# Fitting a minibinder to an archaeal tRNA CCA-pyrophosphorylase

The site on this archaeal tRNA CCA-pyrophosphorylase posed a problem of mixed chemistry. Methionines, a phenylalanine and other nonpolar residues lay on helices, with asparagines, a threonine and positively charged side chains close by. A binder had to cover the oily surface without burying polar groups and leaving them unpartnered.

Target sequence: MPKINPMQIFKLLPRTNCKICGYTCMAFAVKLLQREVKLEDCKPLFTEKKYAENLRKLQELLKPLFEAAETLIKIDEEKCIGCGNCIIACPANVSIDPQVGKGINPINDEVVFTIVDGRIKVLNIEKCRRYPPHRMNCRICEEVCFSKAIEVIA

Starting binder, a 92-residue minibinder: SSELRRELRRLERRLERIENRTSLLMVEYVKNGPKSYERVERMFDELADQLDELEEAVEAAKSLEEARRTARRIRELKEMVEELLEEMRRAQ

This is the structural model for those sequences.
Amino acid sequence: MPKINPMQIFKLLPRTNCKICGYTCMAFAVKLLQREVKLEDCKPLFTEKKYAENLRKLQELLKPLFEAAETLIKIDEEKCIGCGNCIIACPANVSIDPQVGKGINPINDEVVFTIVDGRIKVLNIEKCRRYPPHRMNCRICEEVCFSKAIEVIA
Amino acid sequence: SSELRRELRRLERRLERIENRTSLLMVEYVKNGPKSYERVERMFDELADQLDELEEAVEAAKSLEEARRTARRIRELKEMVEELLEEMRRAQ
């Protein structure tokens, strides 16, 4: 699944910079992806007939974003092979349990996620660097997941 | 002709890289505020130059029907980059 990016959103906005939403269209695209604004804040998309197709495409494009967890991380446990790469590479896990950075499975339940019964298990998602209010653009768990069980959608 | 198709694929990969860089720069511009504007503007100018190069290069493959789709993608991205540059210049 291709990642959602602000250029894809910008293409489909009115691009008039009318600032009814309070922002330029470039800023609105970025903020929409970060879920700092709602699509409905762009009033012309919903009220002007000429944008009806753009609106439909935006709604379809953004559906995974609206359905996603706060971190925008999607985990498919069926694809997980239990290798632990994501556990030991996660900066938040390493910060919480420093032995994790040496390749040791966490013994601390305060970590973001761990391996239980050969599969990834999320313990404390709020500790993830992507979780509000920090919202850092971390993709490390996706990058090291060779089975593609972990996807960062935006 | 097979050489032209290979060249077209190479141009398409360059275009994809430019698209990705544009997206990253949009985020930088919005999140980092005024202190990033001059650097981001310079990088958008550079991307616009690269898109001009790609537009000329795809013309050499115009005998291929699939090149028409690539040319439209280049033109569309070029228009968006120019819109973003204009916005950045007005904000200063």
């Amino acid at each position: 699944m291709p990642k959602i990016n602000p250029m894809q959103i910008f293409k489909l906005l009115p691009r008039t910079n009318c600032k009814i939403c309070g922002y330029t269209c470039m800023a609105f695209a970025v903020k929409l992806l970060q879920r700092e604004v709602k699509l409905e804040d762009c009033k012309p998309l919903f009220t002007e007939k000429k944008y009806a197709e753009n609106l439909r495409k935006l709604q379809e494009l953004l559906k995974p974003l609206f359905e996603a967890a706060e971190t925008l991380i999607k985990i498919d446990e069926e694809k997980c092979i239990g290798c632990g790469n994501c556990i030991i590479a996660c900066p938040a896990n390493v910060s919480i349990d420093p032995q994790v950075g040496k390749g040791i499975n966490p013994i601390n339940d305060e970590v973001v996620f761990t391996i239980v019964d050969g599969r990834i298990k999320v313990l404390n998602i709020e500790k993830c660097r992507r979780y509000p209010p920090h919202r850092m653009n971390c993709r490390i768990c996706e990058e090291v997941c060779f089975s593609k069980a972990i996807e960062v959608i935006a | 002709s097979s050489e032209l198709r290979r060249e077209l694929r190479r141009l398409e990969r360059r275009l994809e890289r430019i698209e990705n860089r544009t997206s990253l720069l949009m985020v930088e511009y919005v999140k980092n505020g005024p202190k990033s504007y001059e650097r981001v503007e310079r990088m958008f100018d550079e991307l616009a130059d690269q898109l001009d190069e790609l537009e000329e290069a795809v013309e050499a493959a115009k005998s291929l029907e699939e090149a028409r789709r690539t040319a439209r993608r280049i033109r569309e991205l070029k228009e968006m980059v120019e819109e973003l540059l204009e916005e950045m210049r007005r904000a200063q």

All structures and outcomes were computed rather than measured, with each effect judged by comparing predicted interfaces.

At the start, the binder's helix 1 lay against target N5, P6, M7, F10, M26, A27 and V30. Its helix 3 shared part of that surface and also reached target K11, R15 and T24. Both chains had an M26 and a V30. In each round, a script made a few swaps in the parent, the best design so far. Swaps always name binder residues, and because they came in groups, no outcome could be assigned to one alone.

## The nonpolar patch and its rim

In round 1, S23V+M80F was predicted to weaken binding. On binder helix 1, S23 had hydrogen-bonded to target N5. Valine touched more of the target but had no hydroxyl for that bond. On helix 3, M80 had stretched across target M7, F10, K11 and R15, whereas the stiffer phenylalanine missed R15. Binder M26 also lost target F10, suggesting a poorer fit nearby.

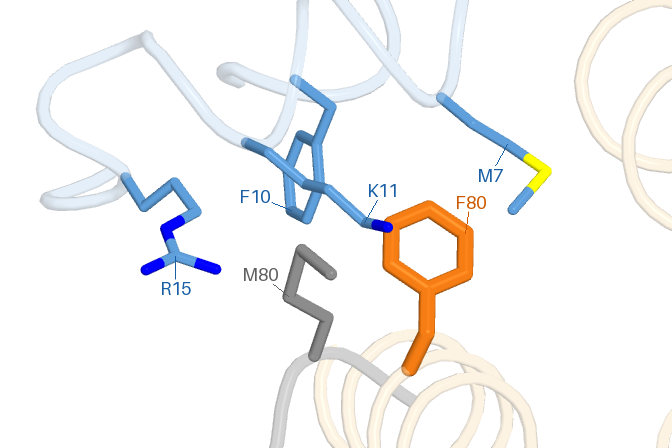
M80F is shown with target M7, F10, K11 and R15, with the old side chain gray, the new one orange and target residues blue, as in all close-ups. Dashes in these pictures mark polar contacts in a single prediction; the text counts only contacts that most of the models share.

The binder of round 2, carrying K31E+L84Y, fell far below the parent in predicted binding. Binder K31 had only grazed target Q34, and glutamate formed a hydrogen bond to it. Tyrosine at 84, on helix 3, kept leucine's partners, target F10 and M26. These contacts did not explain the drop, although a bulky ring with a polar tip may have suited that oily spot poorly.

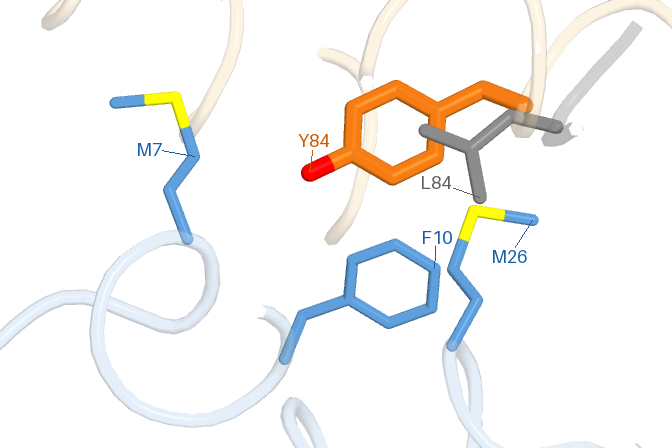
L84Y is shown with target M7, F10 and M26.

The takeaway for Y29E+E87F, in round 3, was that predicted binding deteriorated sharply. Binder position 29, on helix 1, still met target M26, but now with a charged side chain in place of a ring. On helix 3, phenylalanine gave up E87's hydrogen bond to target T24 and leaned on target F10, R15 and N17. Putting charge against sulfur and carbon while removing it from a polar loop plausibly mismatched both places.

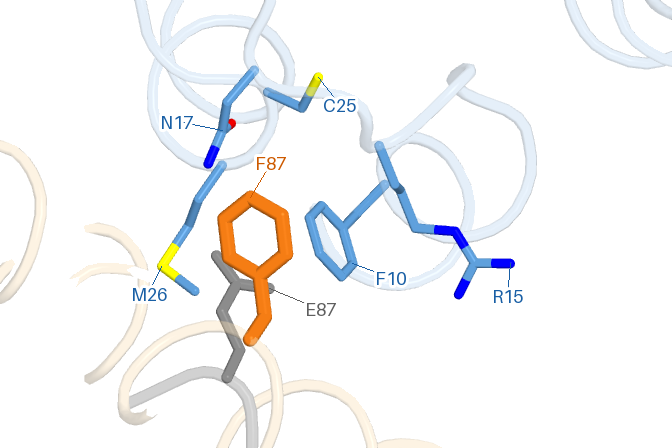
E87F is shown with target F10, R15, N17, C25 and M26, the old binder laid onto the new pose.

In round 4, K31E+M80R greatly weakened predicted binding. The variant could not be placed on the target reliably, so its contacts were unknown. Arginine in the old position of binder M80 would have brought positive charge beside target K11 and R15, a likely source of repulsion. K31E had also been in round 2 and could not be cleared.

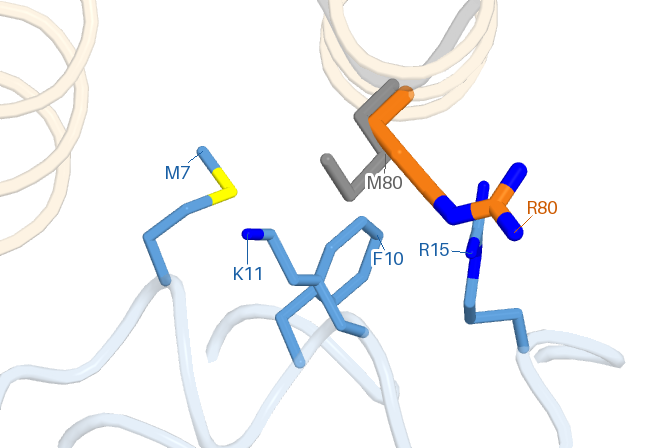
M80R is shown with target M7, F10, K11 and R15, the variant laid onto the earlier design's pose.

Round 5's binder, with V30L+E87Q, underperformed the parent by a wide margin in predicted binding. Binder V30 had nestled against target M26, A27 and V30, and the longer leucine lost target M26. Glutamine at 87 hydrogen-bonded to target N17 but left target T24 and M26. Both swaps were chemically mild, which suggested that shape at 30, charge at 87, or both mattered.

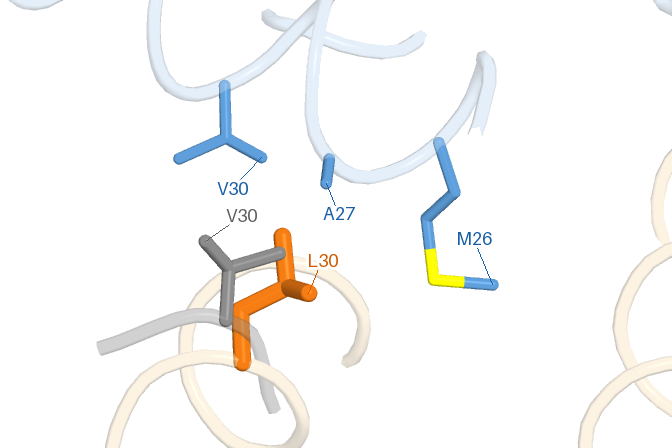
V30L is shown with target M26, A27 and V30.

## The outer surface and the edge of helix 1

For E16D+E41H, in round 6, the takeaway was that predicted binding improved. Neither binder position, 16 on helix 1 or 41 on helix 2, touched the target consistently before or after. One swap shortened an acid and the other removed a negative charge, but the contacts offered no explanation for the gain. This variant became the parent.

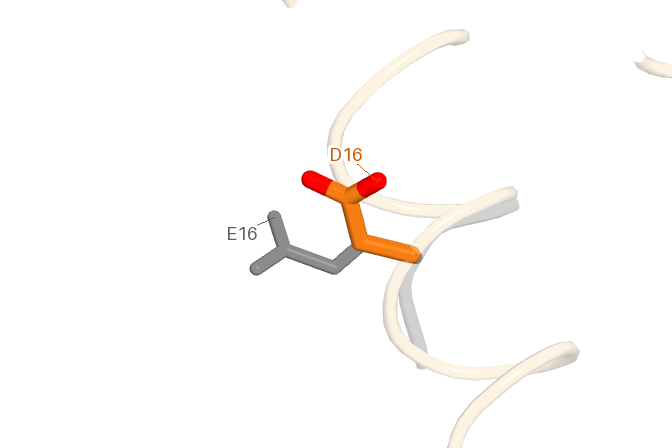
E16D is shown, with no target residue close enough to be drawn.

In round 7, S36D+A91L was predicted to weaken binding. It added an acid to binder helix 2 and a larger nonpolar group near the end of helix 3. Neither position held a lasting target contact in either form, so the cause was unclear.

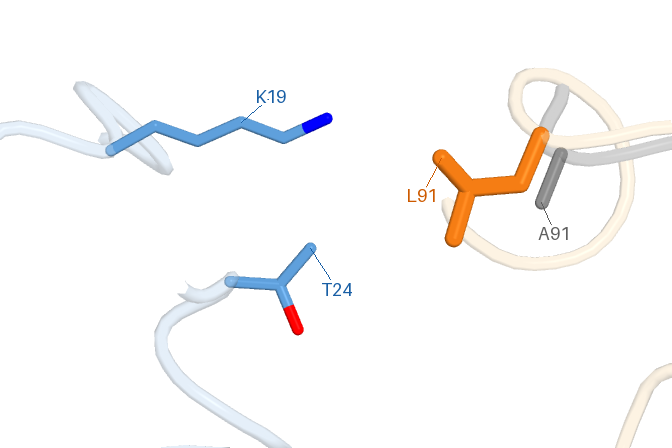
A91L is shown with target K19 and T24.

The binder carrying T22A+K31R+D52T, in round 8, outperformed the parent in predicted binding. Alanine at 22 kept threonine's contact with target M7 while shedding a hydroxyl, which may have suited that nonpolar neighbor. Arginine at 31 skimmed target Q34 as lysine had, and position 52 on helix 2 stayed off the interface. Elsewhere, binder E87 gained a hydrogen bond to target N17. All three swaps joined E16D+E41H in the new parent.

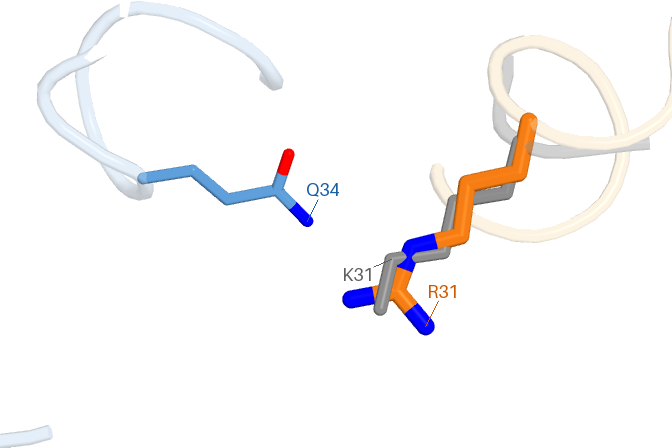
K31R is shown with target Q34.

The takeaway from round 9's L11N+K78R was that predicted binding held about steady. Neither binder position, on helices 1 and 3 respectively, engaged the target directly, yet the binder settled differently. Target K11 traded its salt bridge with binder E76 for one with binder E19, and binder M80 left target M7 while binder H41 reached target M26. Gains may have balanced losses, and the parent was kept.

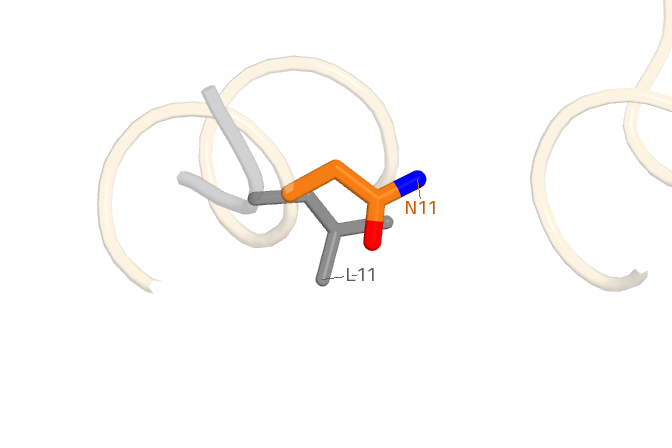
L11N is shown with the old binder laid onto the new pose and no target residue close enough to be drawn.

In round 10, R31Y+E87D had little effect on predicted binding. Tyrosine at 31 rested on target V30, Q34 and E36 and hydrogen-bonded to E36, where arginine had made only glancing contact. The shorter aspartate at 87 kept its charge and the bond to target N17 but lost target T24 and M26. One swap may have offset the other, or both may have mattered little. Neither was carried forward.

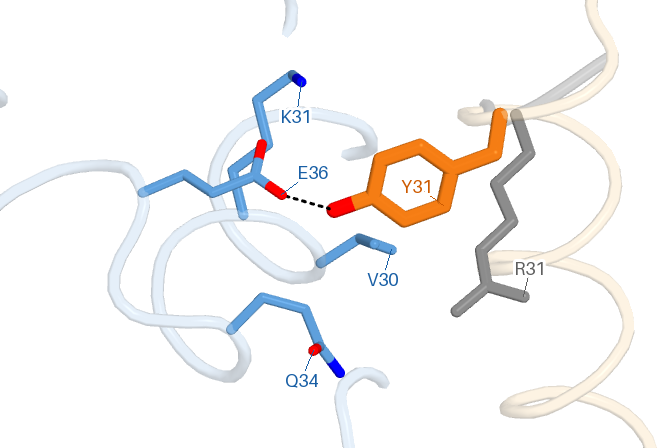
R31Y is shown with target V30, K31, Q34 and E36.

## Around target N5, M7 and R15

Carrying A22R+M80L, the binder of round 11 trailed the parent badly in predicted binding. Arginine at 22 hardly met target M7, against which alanine had sat. Leucine at 80 held none of methionine's contacts with target M7, F10, K11 and R15. The binder moved, breaking the salt bridges from its E76 and E83 to target K11 and R15. Crowding at 22 or reduced reach at 80 could have caused this.

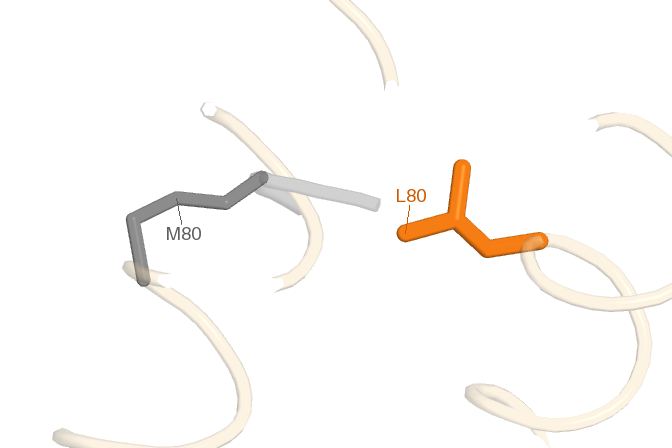
M80L is shown with the old binder laid onto the new pose and no target residue close enough to be drawn.

Round 12's takeaway, for S23T+R31H, was that predicted binding deteriorated. In this parent, binder S23 hydrogen-bonded to both target N5 and the backbone of target M7. Threonine still touched target N5 and P6 but made neither bond, perhaps because its extra methyl misaligned the hydroxyl. Histidine at 31 gained a hydrogen bond to target Q34, while binder E87 lost its bond to target N17.

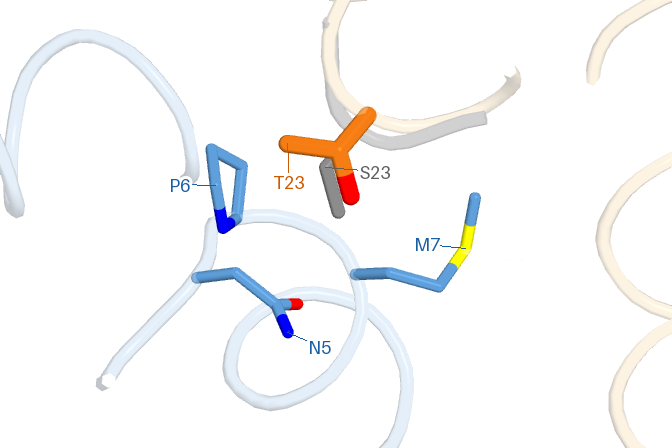
S23T is shown with target N5, P6 and M7.

In round 13, D16E+E83H+E87M was predicted to weaken binding greatly. Binder position 16 returned to glutamate, still clear of the target. Histidine at 83 touched target R15 without E83's salt bridge. Methionine at 87 lay against target F10, N17 and M26 but lost the hydrogen bonds to target N17 and T24. Removing two acids beside a positively charged, polar loop was the likeliest cost.

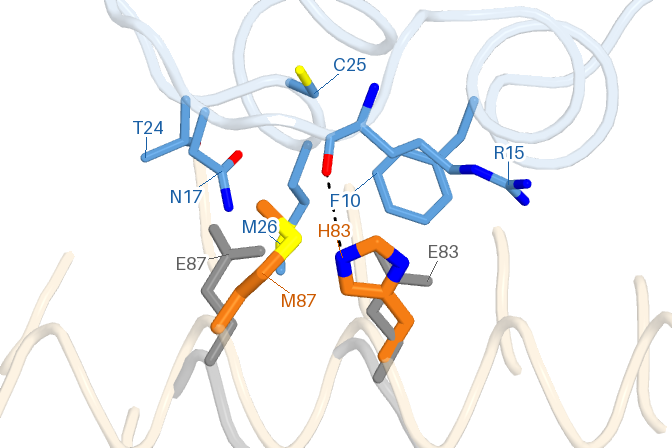
E87M and E83H are shown with target F10, R15, N17, T24, C25 and M26.

The round 14 binder, with A22W+S23L+V30I, did far worse than the parent in predicted binding. No trustworthy arrangement of the complex emerged. All three swaps enlarged small helix 1 residues that had sat against target N5, P6 and M7 or target M26, A27 and V30. The added bulk may have held the helix away, and leucine could not supply serine's hydrogen bonds.

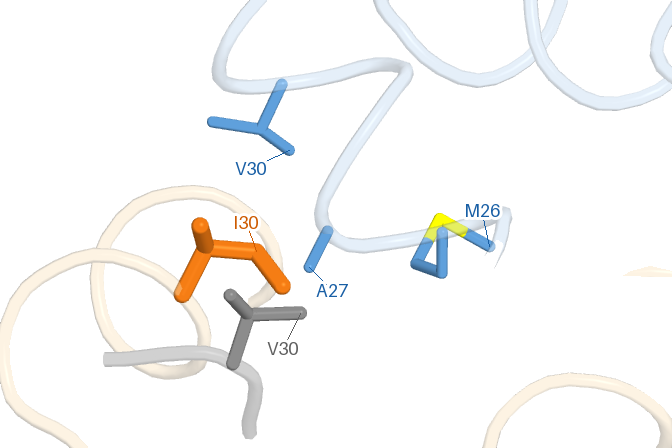
V30I is shown with target M26, A27 and V30.

## Where helices 1 and 3 share the target

For round 15's E19S+E76W+L84W, the takeaway was that predicted binding declined. Serine at 19, on helix 1, exchanged glutamate's contact with target M7 for a hydrogen bond to target N5. Tryptophan at 76 lost the salt bridge to target K11, and tryptophan at 84 kept none of leucine's contacts with target M7, F10 and M26. Binder M80 pulled away too, as helix 2 came onto target M26. The large rings may have displaced helix 3.

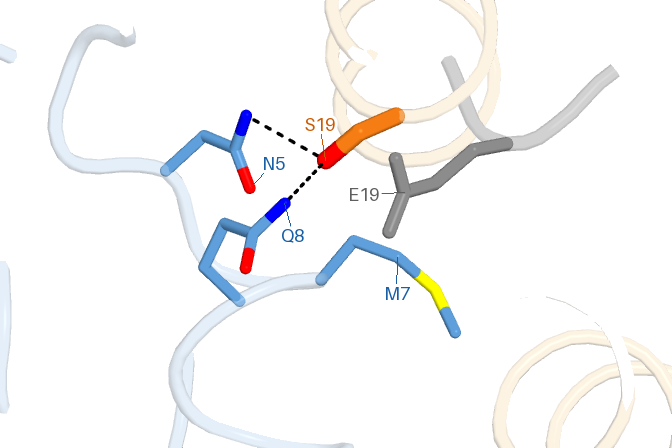
E19S is shown with target N5, M7 and Q8.

In round 16, S23T+E76F sharply weakened predicted binding. Threonine again made neither of serine's hydrogen bonds and touched only target P6. Phenylalanine at 76 lay against target K11 but could not pair with its charge. Binder E83 took up that pairing, while binder M80 slipped off target F10 and R15. The substitute polar contacts apparently did not make up for the losses.

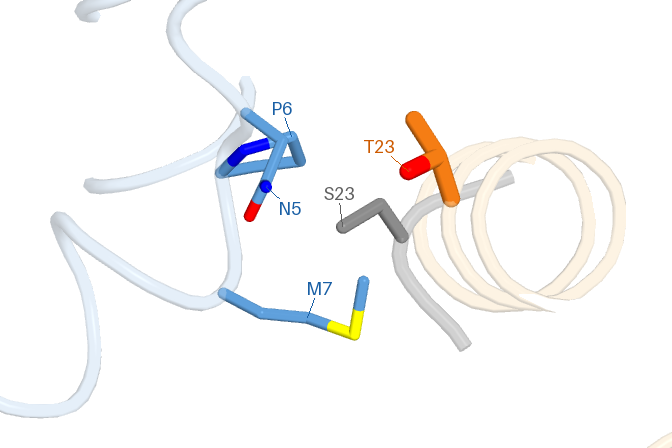
S23T is shown with target N5, P6 and M7.

The binder bearing S23N+Y29E+V30I, in round 17, was predicted to bind far less well than the parent. Asparagine preserved serine's hydrogen bonds, and the residues at 29 and 30 kept their target partners. Nevertheless, the binder shifted, and its V27, E76 and M80 lost target V30, K11 and M7, respectively. Extra bulk at 23 or 30, or charge against target M26 as in round 3, may have been responsible.

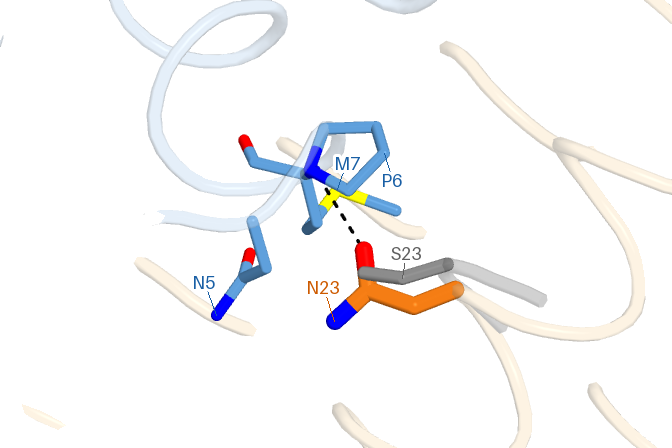
S23N is shown with target N5, P6 and M7.

The takeaway for L77H+L84K, in round 18, was that predicted binding deteriorated. Binder L77 had brushed target M7, and binder L84 had covered target M7, F10 and M26. Neither replacement stayed in contact, and helix 2 residues moved onto target F10 and M26. Burying lysine's charge is costly, which may explain why helix 3 withdrew from the patch.

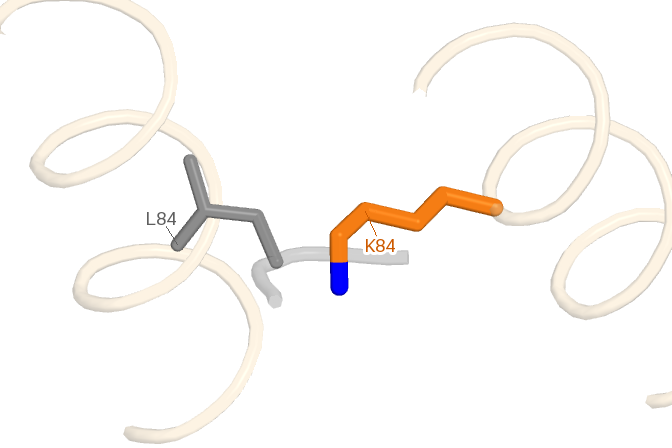
L84K is shown with the old binder laid onto the new pose and no target residue close enough to be drawn.

## What the target wants from a binder

The best design came from round 8 and carried E16D+T22A+K31R+E41H+D52T. It was predicted to bind far better than the start, with a confidently modelled interface.

Final sequence: SSELRRELRRLERRLDRIENRASLLMVEYVRNGPKSYERVHRMFDELADQLTELEEAVEAAKSLEEARRTARRIRELKEMVEELLEEMRRAQ

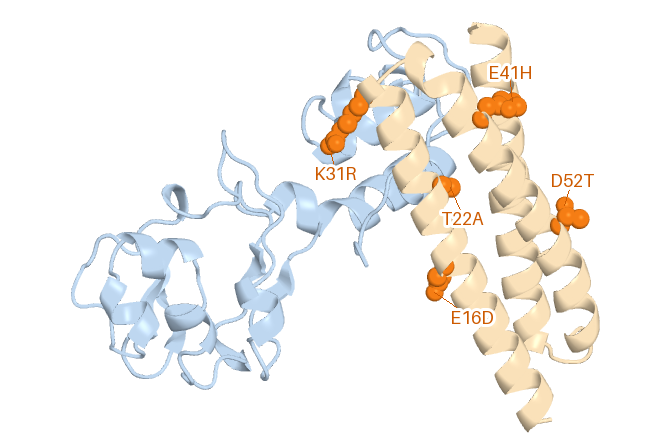
The whole final complex is shown with the target pale blue, the binder pale orange and the side chains that differ from the start as orange spheres.

The predictions favored a close-fitting nonpolar center. Binder M80 and L84, together with binder M26, which was never varied, covered the patch formed by target M7, F10 and M26. Binder Y29 and V30 extended that cover over target M26, A27 and V30. Small residues were preferred near target N5, P6 and M7: alanine at 22, and serine at 23 for its hydrogen bonds.

At the rim, the predictions favored acids on helix 3, with binder E76 facing target K11, E83 facing target R15, and E87 bonding to target N17 and T24. Aspartate at 87 was tolerated alongside tyrosine at 31. The improving rounds left these anchors intact and changed mostly peripheral positions, for reasons the contacts only partly suggested.

Within the limits of grouped swaps, the predictions argued against larger side chains at binder positions 22, 23 and 30, charge at 29, rings or positive charge at 80 and 84, leucine at 80, and loss of the acids at 76, 83 and 87.